Shaping a nanobody against a bacterial histidine kinase

The target was a histidine kinase from a Planctomycetota bacterium, and the sequence used may represent just one domain of it.

Target sequence: MIRVSHIIANRARPFILDATMSIAEASRFLRKHHVGGAPVTADGRLVGFCSERDIVYRLVGDGRDPDKTVVAEIMSTNVITASPGETALECEDKMREAHVRHLPILEDGEVVACISLRNVLKSELAEYKLEVDCLTDYIRGA

The binder was a nanobody, a single antibody domain with three binding loops, CDR1 to CDR3, set on a framework.

Starting nanobody: EVQLVESGGGLVQAGGSLRLSCVASGITLSYHNMAWYRQPPGNERDWVATIVDDAQILADSVKGRFTVSRDNAKNTLYLQMNSLEPEDTATYYCWDWDREIWGQGTLVTVSS

Structure prediction before any mutation:
Amino acid sequence: MIRVSHIIANRARPFILDATMSIAEASRFLRKHHVGGAPVTADGRLVGFCSERDIVYRLVGDGRDPDKTVVAEIMSTNVITASPGETALECEDKMREAHVRHLPILEDGEVVACISLRNVLKSELAEYKLEVDCLTDYIRGA
Amino acid sequence: EVQLVESGGGLVQAGGSLRLSCVASGITLSYHNMAWYRQPPGNERDWVATIVDDAQILADSVKGRFTVSRDNAKNTLYLQMNSLEPEDTATYYCWDWDREIWGQGTLVTVSS
Repeated sequence: MIRVSHIIANRARPFILDATMSIAEASRFLRKHHVGGAPVTADGRLVGFCSERDIVYRLVGDGRDPDKTVVAEIMSTNVITASPGETALECEDKMREAHVRHLPILEDGEVVACISLRNVLKSELAEYKLEVDCLTDYIRGA
Repeated sequence: EVQLVESGGGLVQAGGSLRLSCVASGITLSYHNMAWYRQPPGNERDWVATIVDDAQILADSVKGRFTVSRDNAKNTLYLQMNSLEPEDTATYYCWDWDREIWGQGTLVTVSS
């Protein structure tokens, strides 16, 4: 059973957007760091999540100017989060139920990481592979 | 049916104050993330502020002068506007992020 704390143990600081950043700046940030979205903070507090989908639907689809529109205008504000003590499976269930691909991790009210559905599935696949290898060795030993 | 109704606009001199109200019906406002926008005459609608739970996020142009709050018992969102300037002249709208609906707007005119 893999916990979030294990998944994030060696990560650098999370990629975070400021709520008043322009969408032009935010888009460059997402591209630079190769992420599909990022948590949004204001005064150090999590206030939202901004994804490529938000930009497509709420900026481009609405014909808005990326230099004159800020993240706070288009971000998702009902953000589902997790803690370091939760399991990969619990996080997968949360993301599936909420139809999101990213999950900010909060510890003591601060965003300490952001994990993706890909991160979670890779961790689970690695765990299953180890379990299969252990069972195979046991059967052969018997 | 969900409705948002803004009120409290009017004519005010520069340096003055107004408090706008947005009364919600058909929703419980405390479960929703809300925003204020304004549309100056002849211009596009501009974002003013967002409230997420108890956190307010303000546009740079109104920081220190405007405050967003809500009264859950009255199902009402407020915009307190202080130190008003002529460039604050606009029709002010409330916006429900979750339902993606606008109110009718309330006109604020700031004279010099």

Residues are numbered sequentially along each chain, not by an antibody convention. Every structure and outcome here is a computed prediction, and none was verified by measurement.

The site on the target combined a nonpolar patch, made of strand residues A42 and V47, loop residues A19 and V70 and helical A72, with a polar loop bearing T77 and N78. The target also offered charged side chains: R45 on a strand, and R58 and E73 in helices.

In the starting nanobody, N33 of CDR1 hydrogen-bonded to the target's T77 and N78, while framework W47 lay against V70, A72 and E73. From CDR2, V52 and I57 made nonpolar contacts and D54 formed a salt bridge with R45. From CDR3, W97 spread over several target residues, D98 hydrogen-bonded to N78 and E100 paired with R58. This design was the first incumbent, the best so far, and each candidate was built from and compared with the incumbent of the moment.

The first candidate carried I57L in CDR2, and upon this swap the complex was predicted to form less readily. The isoleucine had nestled among the target's A19, A42, V47 and A72, whereas the leucine version could not be placed reliably. The two side chains are equal in size but branch at different carbons, so this patch probably selected for shape as well as greasiness.

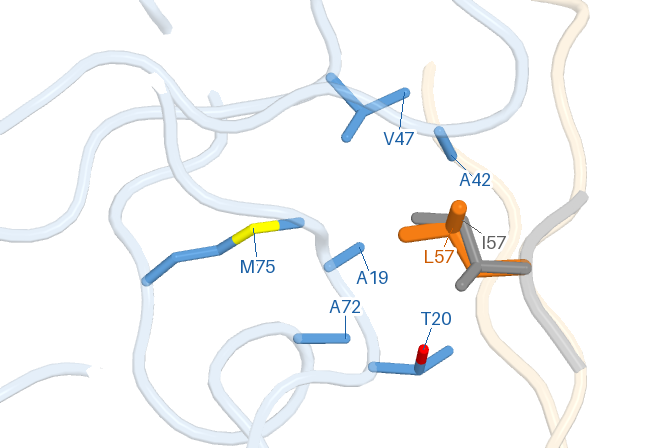
I57L laid onto the earlier pose near target A19, A42, V47 and A72, with the old side chain gray, the new one orange and target residues blue. Only one of the repeated predictions is pictured each time, with dashes for its possible hydrogen bonds; the discussion ignores those that don't recur across predictions.

When V52Y was introduced in CDR2, the computed verdict for binding was impairment. Valine had sat against the target's V47 and T77, and with tyrosine no dependable arrangement emerged. An aromatic ring may simply have needed more room than there was.

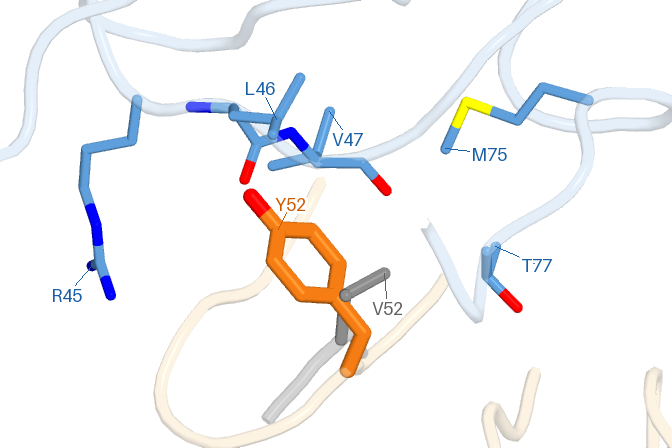
V52Y laid onto the earlier pose, with target R45, V47, M75 and T77.

Modelling N33L, D54Y and D98Q together, one swap in each loop, suggested poorer binding. The original binder residues had supplied hydrogen bonds to the target's T77 and N78 and the salt bridge to R45. The candidate gave up two negative charges and a polar amide, and its position on the target became uncertain. No single swap could be blamed.

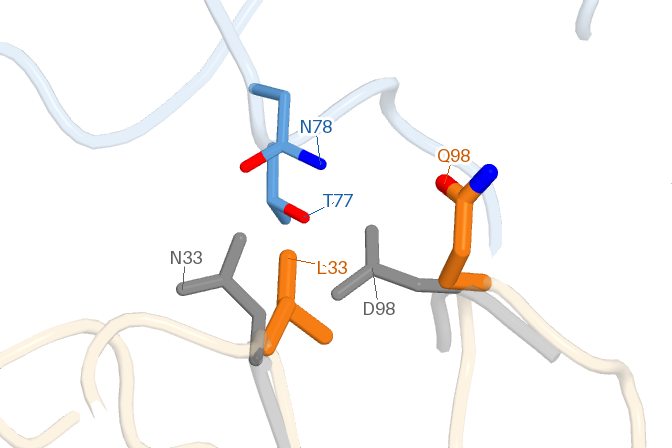
N33L and D98Q laid onto the earlier pose, beside target T77 and N78.

I57P in the nanobody made for a likely poorer binder than the incumbent. No convincing complex was obtained. Proline is shorter than isoleucine and constrains the backbone, so it plausibly could not reproduce the fit against the target's A19, A42, V47 and A72.

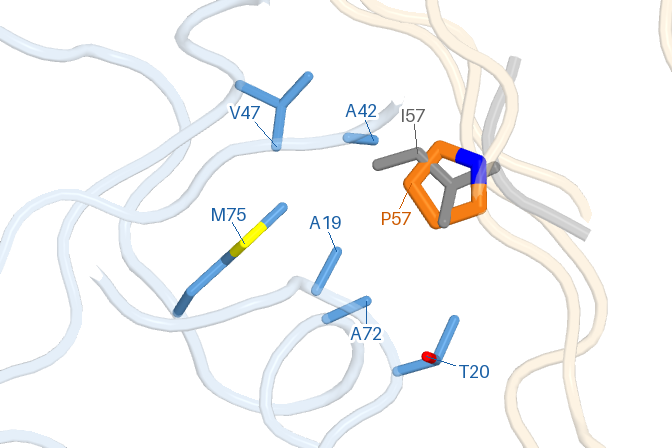
I57P, with target A19, A42, V47 and A72.

Predicted affinity after V52I stood below that of the incumbent. Isoleucine adds only one carbon to valine, yet the binder no longer settled into a clear position. That suggested a snug space by the target's V47 and T77.

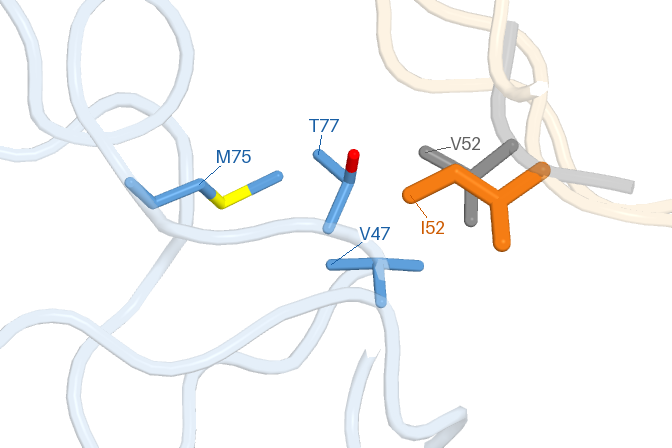
V52I, with target V47, M75 and T77.

Upon N33F in CDR1, the modelled complex formed less readily. Asparagine had hydrogen-bonded to the target's T77, including its backbone, and to N78. The phenylalanine version had no trustworthy placement, perhaps because a bulky ring crowded that loop. The starting design remained the incumbent.

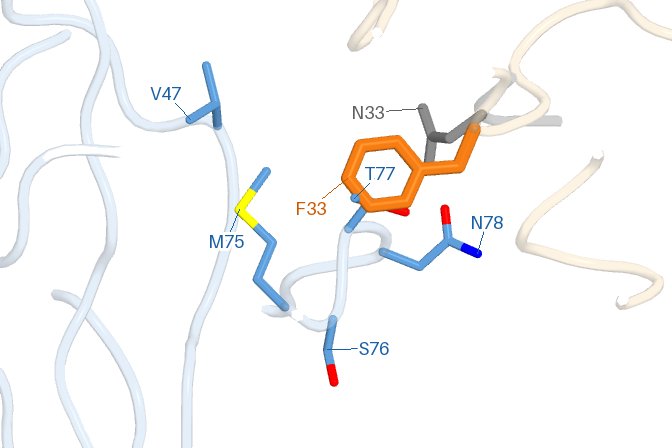
N33F laid onto the earlier pose, with target M75, S76, T77 and N78.

With N33G introduced, the predicted verdict was improvement. Glycine only grazed the target's T77, the asparagine's hydrogen bonds were gone, and the binder's D98 lost its bond to N78. The contacts alone did not explain the gain, though removing a side chain may have relieved crowding against the loop. This candidate became the incumbent.

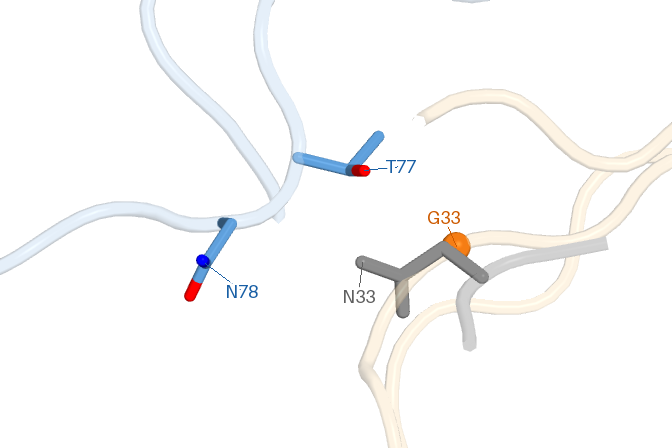
N33G, beside target T77 and N78.

Evaluating W97S in CDR3 suggested much better binding. In the incumbent, the tryptophan had lain against the target's A72, E73, M75 and T77, while serine made only glancing contact with T77. Again the gain came with less contact. One possible reading is that the large ring had kept the rest of the nanobody from seating well. The new incumbent carried both G33 and S97.

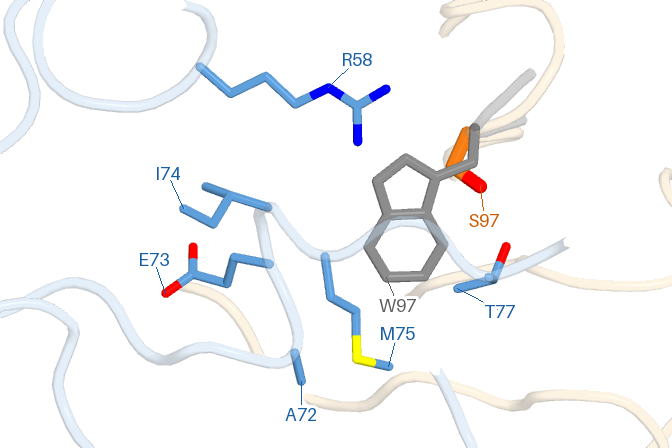
W97S, with target R58, A72, E73, M75 and T77.

G33M in CDR1 gave what was likely a far poorer binder than the incumbent. Where glycine had just brushed the target's T77, methionine left the complex without a well-defined arrangement. Even a flexible side chain seemed too much here, in keeping with the phenylalanine result.

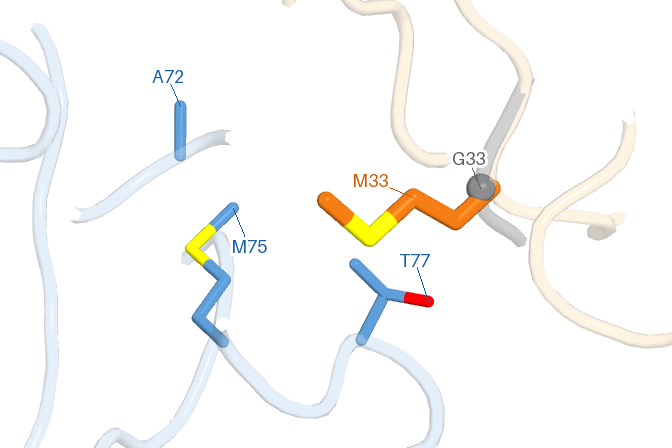
G33M laid onto the earlier pose, with target A72, M75 and T77.

Computed affinity after I57L, now tried alongside G33 and S97, stood far below that of the incumbent. Leucine kept contact with the target's A19 but lost A42, V47 and A72. A hydrogen bond that the binder's framework Y37 had been making to the target's E73 also disappeared. This supported the inference that isoleucine's particular branching fitted the patch and helped position its neighbours.

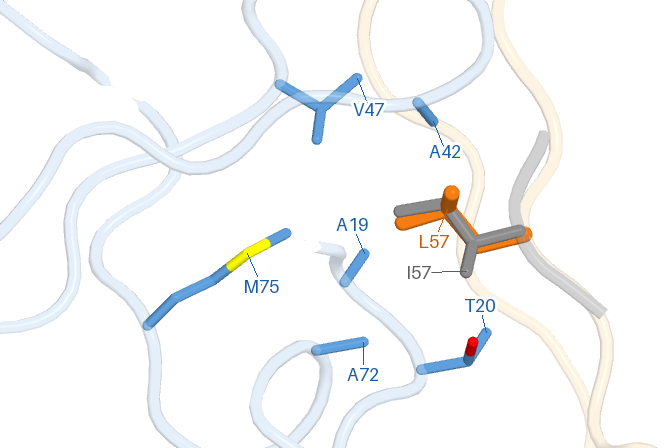
I57L, with target A19, A42, V47 and A72.

Upon T28I in CDR1 together with S97N and R99T in CDR3, the complex was predicted to form more readily. Binder positions 28 and 99 had no lasting contact with the target before or after. At 97, serine's light touch gave way to a network: asparagine hydrogen-bonded to the target's R58 and T77 and to the backbone of M75, rested against T77, and reached R58 through its own backbone too.

An amide can both donate and accept hydrogen bonds, which suits such surroundings. That made N97 the most plausible contributor, but it was never tested alone. The binder's E100 also came near the target's D62, a potentially repulsive pairing of negative charges. All three swaps passed into the new incumbent.

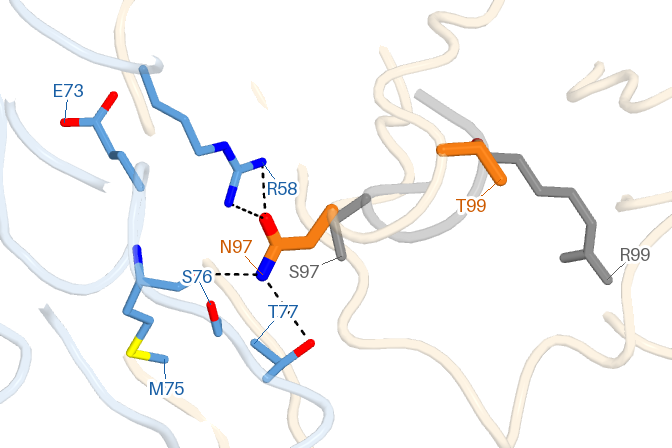
S97N and R99T, with target R58, E73, M75 and T77.

When G33A was introduced, the expected effect on binding was impairment. By this stage the glycine backbone was hydrogen-bonding to the target's T77. Alanine replaced that bond with a simple nonpolar contact, the binder's V52 and N97 both lost their close fit against T77, and N97 lost its hydrogen bond to it. A single methyl group apparently sufficed to hold this threonine away from its other partners.

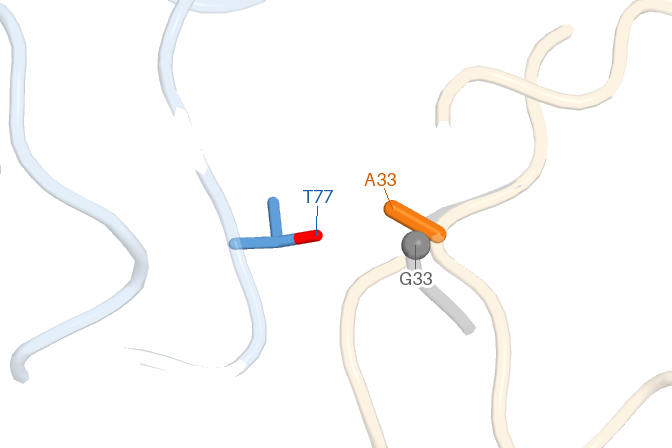
G33A, beside target T77.

Modelling V52H suggested much poorer binding. Histidine stayed against the target's T77 and gained a hydrogen bond to its backbone, but gave up valine's contact with V47. The binder's D54 also lost its salt bridge to R45, and N97 fitted less closely against T77. As with tyrosine and isoleucine, extra bulk was a likely cause, and one new hydrogen bond did not make up for the disturbance.

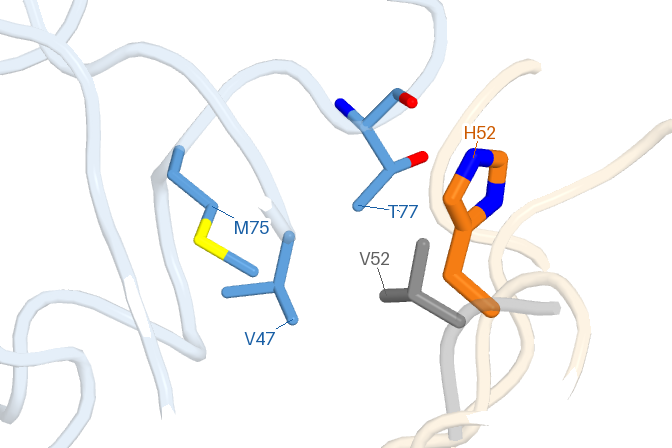
V52H, with target V47, M75 and T77.

H32Q in CDR1, combined with T50L and A55F in CDR2, yielded a likely far poorer binder than the incumbent. Q32 skimmed the target's T77, where histidine had made no stable contact. L50 pressed against A72, which threonine had only grazed. F55 covered A42, D43, R45 and V47, where alanine had lightly met the last two. The binder's N97 also gained a bond to the T77 backbone, and its E100 leaned on R58.

Against these gains, the binder's Y37 lost both its hydrogen bond and its close fit with the target's E73, and I57 lost A72. The added bulk may have displaced more valuable contacts, although the three swaps could not be judged separately.

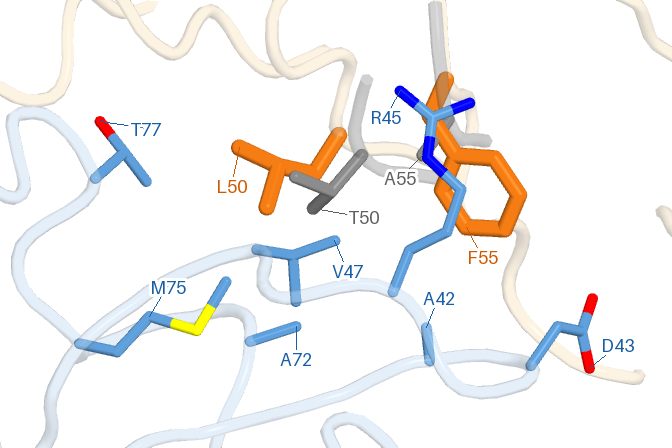
A55F and T50L, with target A42, D43, R45, V47, A72 and T77.

Predicted affinity after T50V alone stood below that of the incumbent. Valine has nearly the shape of threonine, with a methyl replacing the hydroxyl, and it made firmer contact with the target's A72. However, the binder's W47 lost A72, and the D54 salt bridge to R45 broke. As in the candidate with leucine here, closer contact from position 50 seemed to come at a neighbour's expense.

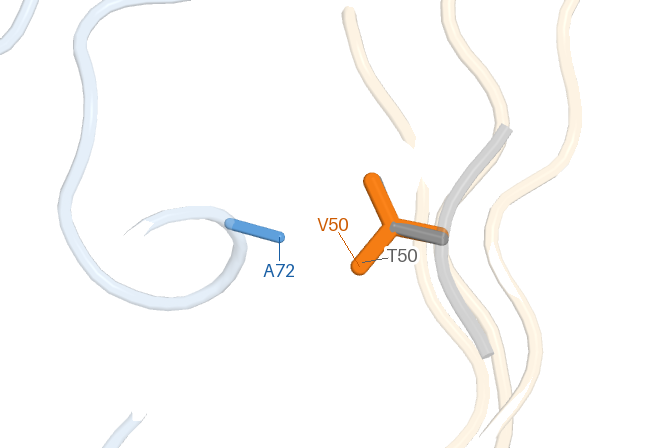
T50V, beside target A72.

The best design overall was therefore the incumbent carrying T28I, N33G, W97N and R99T. It was predicted to bind far better than the starting nanobody, and its interface was modelled with confidence.

Final nanobody: EVQLVESGGGLVQAGGSLRLSCVASGIILSYHGMAWYRQPPGNERDWVATIVDDAQILADSVKGRFTVSRDNAKNTLYLQMNSLEPEDTATYYCWDNDTEIWGQGTLVTVSS

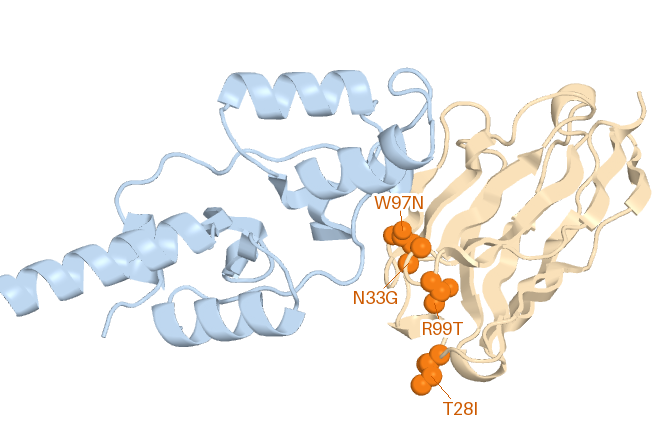
The whole final complex, with the target pale blue, the binder pale orange and side chains that differ from the start as orange spheres.

What the predictions favored against this target was, first, room around its T77. That meant glycine at binder position 33, bonding through its backbone, and compact valine at 52, against V47 and T77. Position 97 did better with a small polar residue than with tryptophan, and in the best design asparagine there linked the target's R58, M75 and T77, with the binder's D98 adding another hydrogen bond to T77.

For the nonpolar patch, the predictions favored isoleucine at binder position 57, against the target's A19, A42, V47 and A72. The best design also kept framework W47 against V70, A72 and E73, and Y37 bonded to E73, though neither was varied. Its acidic D54 and E100 paired with the target's R45 and R58, while the closeness of E100 to D62 remained an untested liability.

The predictions argued against any tested side chain in place of glycine at 33, extra bulk at 52, leucine or proline at 57, and a more hydrophobic residue in place of threonine at 50. On this surface, an added contact was a poor bargain when it unsettled those already in place.